The target is an IraD/Gp25-like domain-containing protein.

Target sequence: MSASLYDILYGYFESGIAIEDVSEKEQTVISVMDNIERILNSRAGAIMHLPDYGLPDMSTIFQALPSSAYVLMRAIEQTLLTYEPRLHAININIDEKNNDSMVLAYEMTCYFKEGGLVRYGTYFMPDGKARLKYTRKTHKL

Starting nanobody, numbered sequentially along the chain: QVQLVESGGGLVQVGGSLRLSCVVSGSISRDNSMGWYRQAPGKRREMVADITTTGRTNYAGSVKGRFTISRDNAKKTSYLQMNNVKPEDTGVYYCRLVDDRDYWGQGTQVTVSS

Backbone model:
């Protein structure tokens, strides 16, 4: 797997890291992270040709916590496996170490079709904005 | 310390079957991937199959329908059932475990003879 055509044309990942400063394998991990973040910040029905791209209304999710956290986990899995083709499986767990009740936090284990996995910290802010974070340790060989 | 030990490799006739095993010792994360890779002489190591802790599988196109990966989480063991083997399946088969870290076994030779 490698950086997307979009990333190559602009010379940067969406995260702002210059493409030539990272290895090809790490470029893929960041490209997947950036694509996931884009998907999770989209709302279903917002894209005319992709009506199931993105998530349901996040204000409804936050109003129905804690039970809606599990509804959101299923929605995340469904839209990511549909719209991030480099993944074949995702396992999502609620981050038990999250001390901020205003932030909904998950650990998302993403399994690549070419093999291996990456864990992304996945955070939903009170305004519904999603942010992803990964630790480079999972790619040390 | 995590160690991976492959077994079950050897000589098998074209169209035959062989079962590989990989036993993991040491502490590993709950969510992980166990897999099998192979390398023929002069070729790149390629993914054959992998399996998640929850049983989701992934196969290379060249082995789909012929090979089956499985795992026993209690024994920390993965299995690769190789059926209807072909000459192009010959190579060294490596067990791989990915959790927070990436681990490889030493490999086991599989030779398919006519």
């Amino acid at each position: 797997m490698s950086a997307s055509l979009y990333d190559i044309l602009y010379g940067y990942f969406e995260s702002g890291i210059a493409i030539e400063d990272v290895s090809e394998k790490e470029q893929t991990v960041i490209s997947v992270m950036d694509n996931i973040e884009r998907i999770l910040n989209s709302r279903a029905g917002a894209i005319m040709h992709l009506p199931d791209y993105g998530l349901p209304d996040m204000s409804t999710i936050f109003q129905a916590l804690p039970s809606s956290a599990y509804v959101l986990m299923r929605a995340i899995e469904q839209t990511l496996l549909t719209y991030e083709p480099r993944l074949h499986a995702i396992n999502i767990n609620i981050d038990e170490k999250n001390n901020d009740s205003m932030v909904l936090a998950y650990e998302m284990t993403c399994y690549f079709k070419e093999g291996g996995l990456v864990r992304y910290g996945t955070y939903f802010m009170p305004d519904g904005k999603a942010r992803l974070k990964y630790t480079r340790k999972t790619h040390k060989l | 310390q995590v160690q991976l030990v492959e077994s079950g490799g050897g000589l098998v006739q074209v169209g035959g079957s062989l079962r590989l095993s990989c036993v993991v010792s040491g502490s590993i994360s709950r969510d992980n991937s166990m897999g099998w890779y192979r390398q023929a002489p002069g070729k790149r190591r390629e993914m054959v199959a992998d399996i998640t802790t929850t049983g989701r599988t992934n196969y290379a196109g060249s082995v789909k329908g012929r090979f089956t990966i499985s795992r026993d989480n209690a024994k920390k063991t993965s299995y690769l059932q190789m059926n209807n083997v072909k000459p192009e399946d010959t190579g060294v088969y490596y067990c791989r475990l990915v959790d927070d870290r990436d681990y490889w076994g030493q490999g086991t030779q599989v030779t398919v003879s006519s």

The structures and the effects on binding are all computational predictions, and none has been measured in an experiment.

Step 1 makes S33F in the binder's CDR1, and the calculation disfavors it. S33 rests against target Y111, whereas the F33 variant has no reliable position on the target. A phenyl ring may be too bulky for the space the serine occupies.

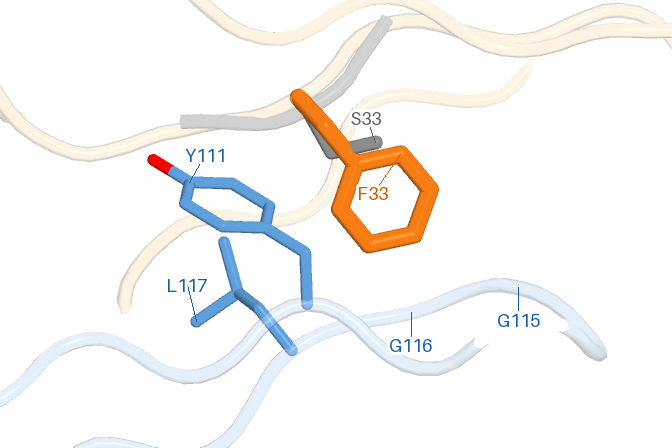
S33F laid onto the earlier pose near target Y111, G116 and L117, with the old side chain gray, the new one orange and target residues blue. In every panel, a dashed line is a polar contact in that particular model; some don't hold up in repeat predictions, and the text doesn't count them.

Step 2 combines N32W and S33F in CDR1 and ranks worse than the starting design. Binder N32 only grazes target Y111 and L117, and with both aromatic rings present the binder cannot be placed with confidence. Tryptophan does not rescue S33F, though its own effect is not isolated.

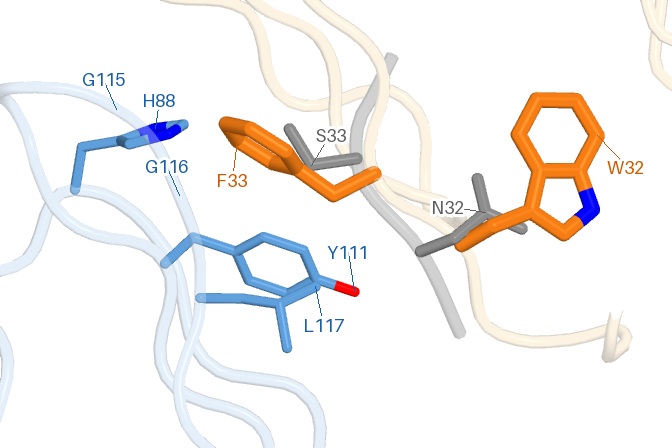
N32W and S33F laid onto the earlier pose, near target H88, Y111 and L117.

Step 3, R56T in CDR2, ranks better and becomes the working design. Threonine keeps the arginine's contact with target A89 using a shorter, uncharged side chain. Elsewhere, binder R96 no longer lies close to target K25, so relief of repulsion between these positive charges may contribute.

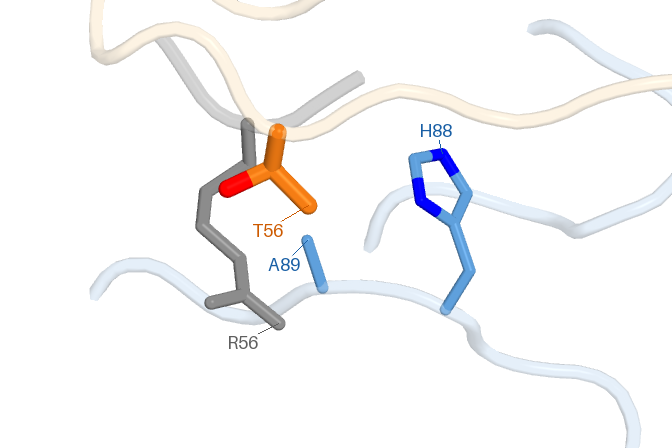
R56T beside target H88 and A89.

Step 4 tries S33Q in CDR1, which is strongly disfavored. The serine's contact with target Y111 gives way to an uncertain pose. The longer glutamine may be hard to accommodate among the present neighbors, but the model cannot show how.

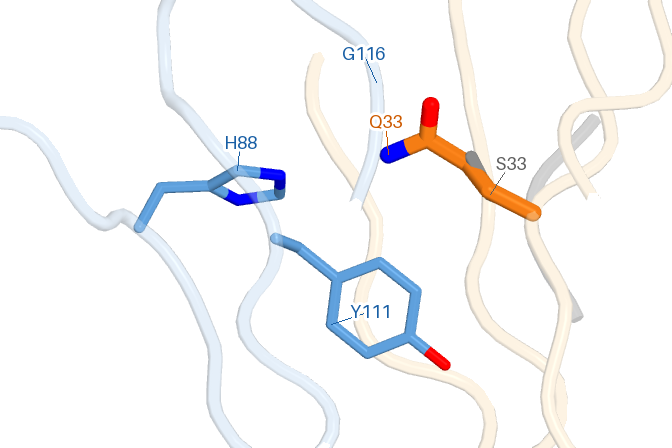
S33Q with target H88, Y111 and G116.

Step 5 pairs the reversion T56R with N58Q in CDR2, and the result ranks worse. R56 still touches target A89 and forms a salt bridge to target E77. Q58 keeps the asparagine's packing against target H88 and K113 and its hydrogen bond to the K113 backbone, adding bonds to H88 and the F112 backbone. These richer contacts do not explain the decline. Undoing step 3 may account for it, leaving the effect of N58Q unknown.

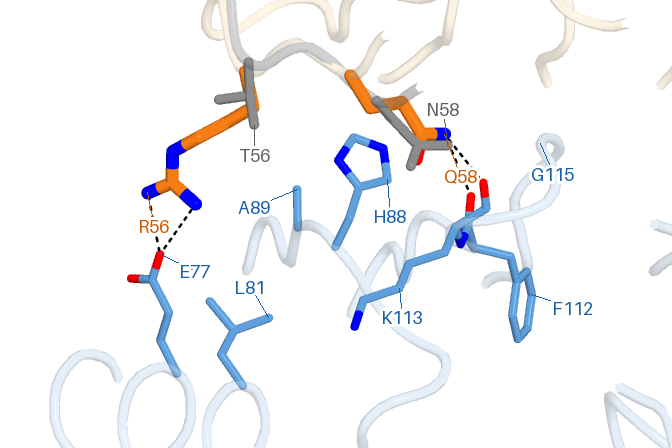
T56R and N58Q among target E77, H88, A89, F112 and K113.

In step 6, T56R comes with R101E in CDR3, and the pair ranks far worse. In the working design, T56 meets target A89 and R101 just brushes target K140; the variant has no dependable pose. Glutamate near a lysine might look attractive, but no benefit appears, and the two mutations cannot be cleanly separated here.

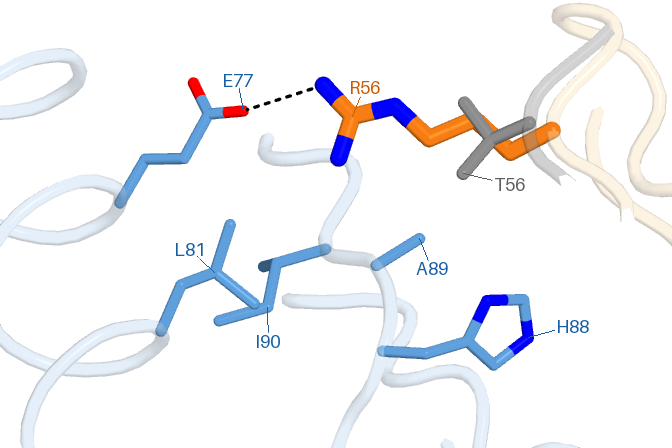
T56R near target E77, L81, H88 and A89.

Step 7 introduces D99Q and R101Y in CDR3 and is disfavored. Both original residues make only marginal contact, D99 with target L117 and R119, and R101 with target K140. The variant's placement is uncertain, so the contacts offer little explanation. The two charges may instead help shape the loop.

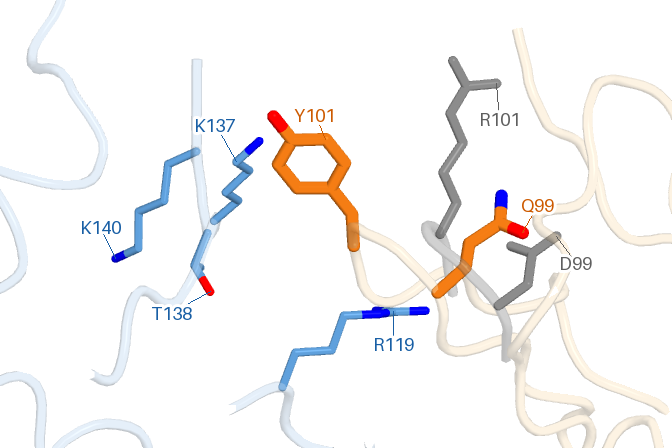
D99Q and R101Y with target R119, K137, T138 and K140.

Step 8 places S33Y in CDR1, and it ranks far worse. Where serine sits against target Y111, tyrosine yields no trustworthy arrangement. Together with S33F, this suggests that an aromatic ring fits poorly here, even with a target ring nearby to stack against.

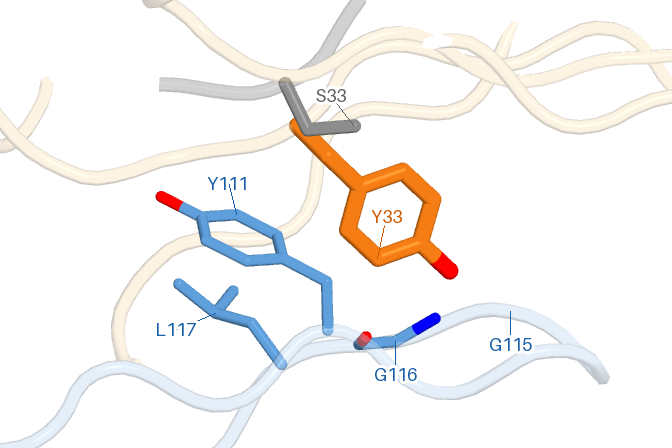
S33Y beside target Y111, G115, G116 and L117.

Step 9 changes CDR3 with D99E and D100S, a combination the calculation disfavors. Binder D99 lies at the fringe of target L117 and R119, while D100 forms a salt bridge with R119. Serine cannot supply that charge, which is a plausible cost, although the new pose is unresolved and neither mutation is tested alone.

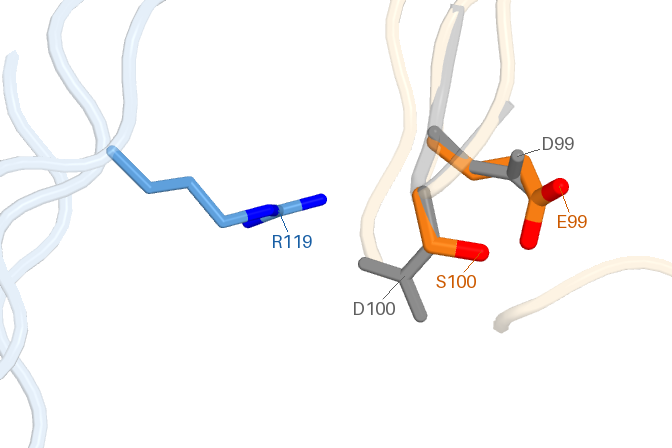
D99E and D100S laid onto the earlier pose, next to target R119.

Step 10 tests R101F alone in CDR3. It is strongly disfavored. The arginine's glancing contact with target K140 seems too slight to explain so large a drop, and the F101 complex is not reliably modeled. R101 may matter indirectly, through loop conformation or charge balance.

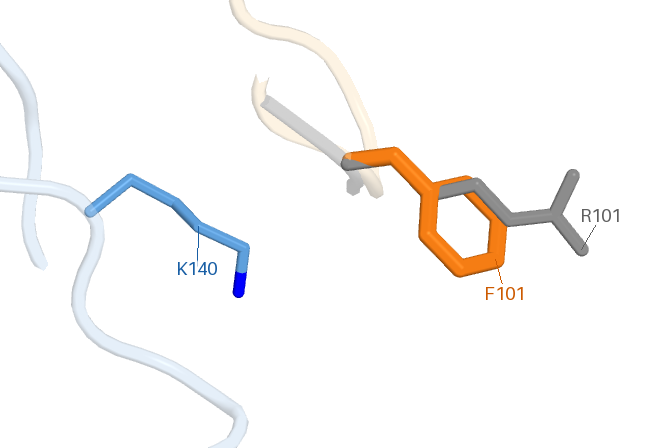
R101F laid onto the earlier pose, near target K140.

Step 11 brings T52I into CDR2; the calculation favors it, and it joins R56T in the working design. Both threonine and isoleucine lie against target Y111. Isoleucine keeps the branched shape while replacing the hydroxyl with more hydrocarbon, which probably suits the aromatic ring better. The gain comes despite binder D31 losing contact with target T109.

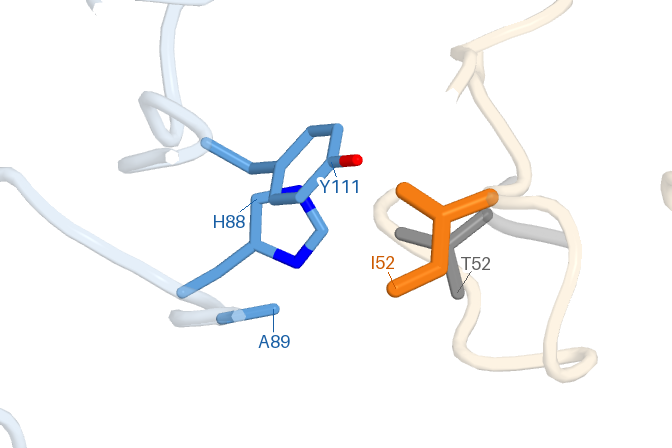
T52I with target H88, A89 and Y111.

Step 12 repeats S33Q, now with I52 present, and ranks about level with the working design, which keeps S33. Glutamine retains the contact with target Y111 and reaches target G116, hydrogen bonding to its backbone. Binder M47 gains contact with target G115, but hydrogen bonds from binder D31 to target N91 and from binder D50 to target H88 disappear. These changes may cancel. The contrast with step 4 shows how much a mutation's predicted effect can depend on another position.

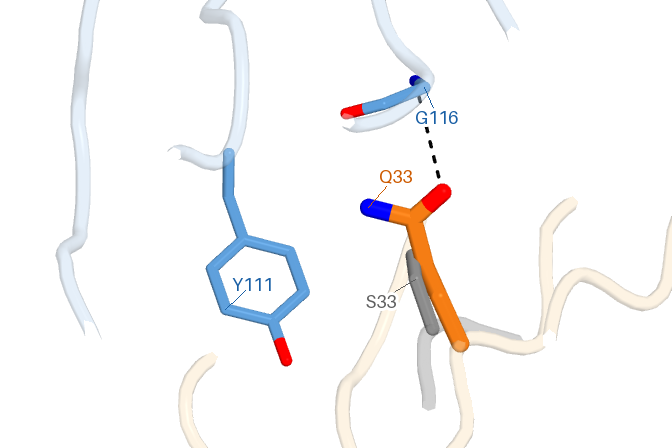
S33Q next to target Y111 and G116.

Step 13 takes S33Q together with R101E and ranks worse. Q33 again touches target Y111 and G116 and bonds to the G116 backbone, while E101, like the arginine, hardly reaches target K140. Since S33Q alone is neutral in this background, the cost appears to come from R101E, though its direct contacts do not reveal why.

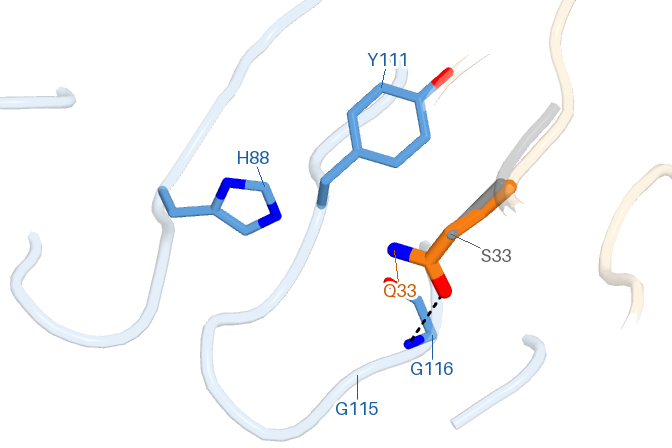
S33Q among target H88, Y111, G115 and G116.

Step 14, N58W in CDR2, is disfavored. Tryptophan still lies against target H88 and K113 but loses the asparagine's hydrogen bond to the K113 backbone. Binder M47 picks up contacts with target K113 and G115, yet the added packing apparently does not make up for a well-placed amide.

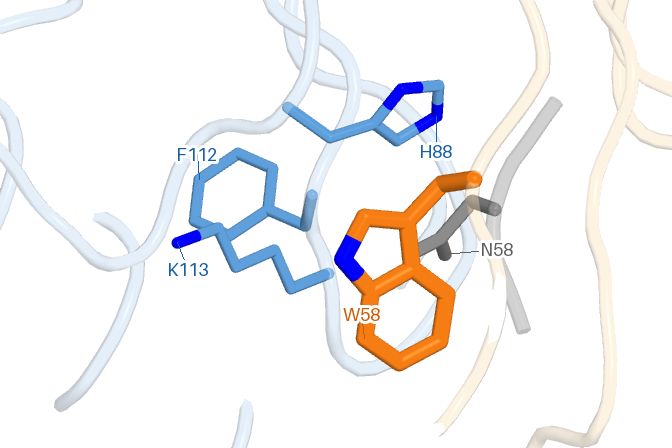
N58W beside target H88, F112 and K113.

Step 15 combines N32D in CDR1 with V98I in CDR3. The pair ranks better, and both enter the working design. N32 only skims target Y111, whereas D32 rests on target L117 and forms a salt bridge with target R119. I98 keeps the valine's contacts with target L117 and K140 and extends to G116. Binder R30 gains a salt bridge to target E107, while also settling against the like-charged R119. Some binder contacts are lost: D31 to target N91, S33 to target Y111, and R96 to the target L141 backbone. Charge pairing and fuller packing may both help, but neither mutation can be credited alone.

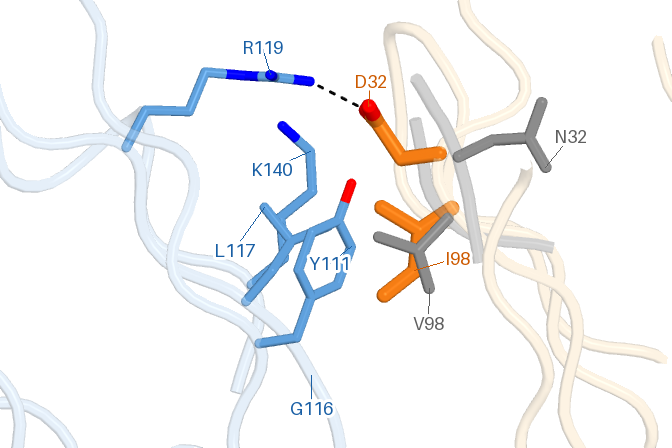
N32D and V98I with target Y111, G116, L117, R119 and K140.

The best design overall carries N32D, T52I, R56T and V98I. It ranks far better than the start, and its interface is predicted with moderate confidence.

Final sequence: QVQLVESGGGLVQVGGSLRLSCVVSGSISRDDSMGWYRQAPGKRREMVADIITTGTTNYAGSVKGRFTISRDNAKKTSYLQMNNVKPEDTGVYYCRLIDDRDYWGQGTQVTVSS

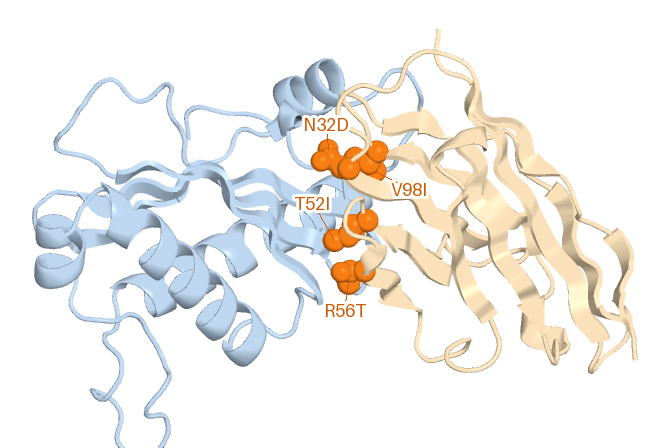
The final complex, with the target pale blue, the binder pale orange and the side chains that differ from the start as orange spheres.

Against this target, the predictions favor branched hydrophobic side chains at binder position 52, on target Y111, and probably at 98, on target G116, L117 and K140. The isoleucine at 98 is favored jointly with an acid at 32 facing target R119. Threonine is preferred to arginine at 56, beside target A89, and asparagine at 58 supplies a hydrogen bond to the target K113 backbone.

Several unmutated binder residues also carry the modeled interface. R30 pairs with target E107, and R96 bonds to the target K140 backbone. In the framework, R44 pairs with target D21 and E24, Y37 bonds to the target G116 backbone, and M47 covers target E114 and G115.

The predictions argue against aromatic rings at binder position 33, tryptophan at 58, replacing R101, and the paired changes tried at 99 and 100. They favor modest adjustments of shape and charge, and additional contacts alone do not ensure a better rank.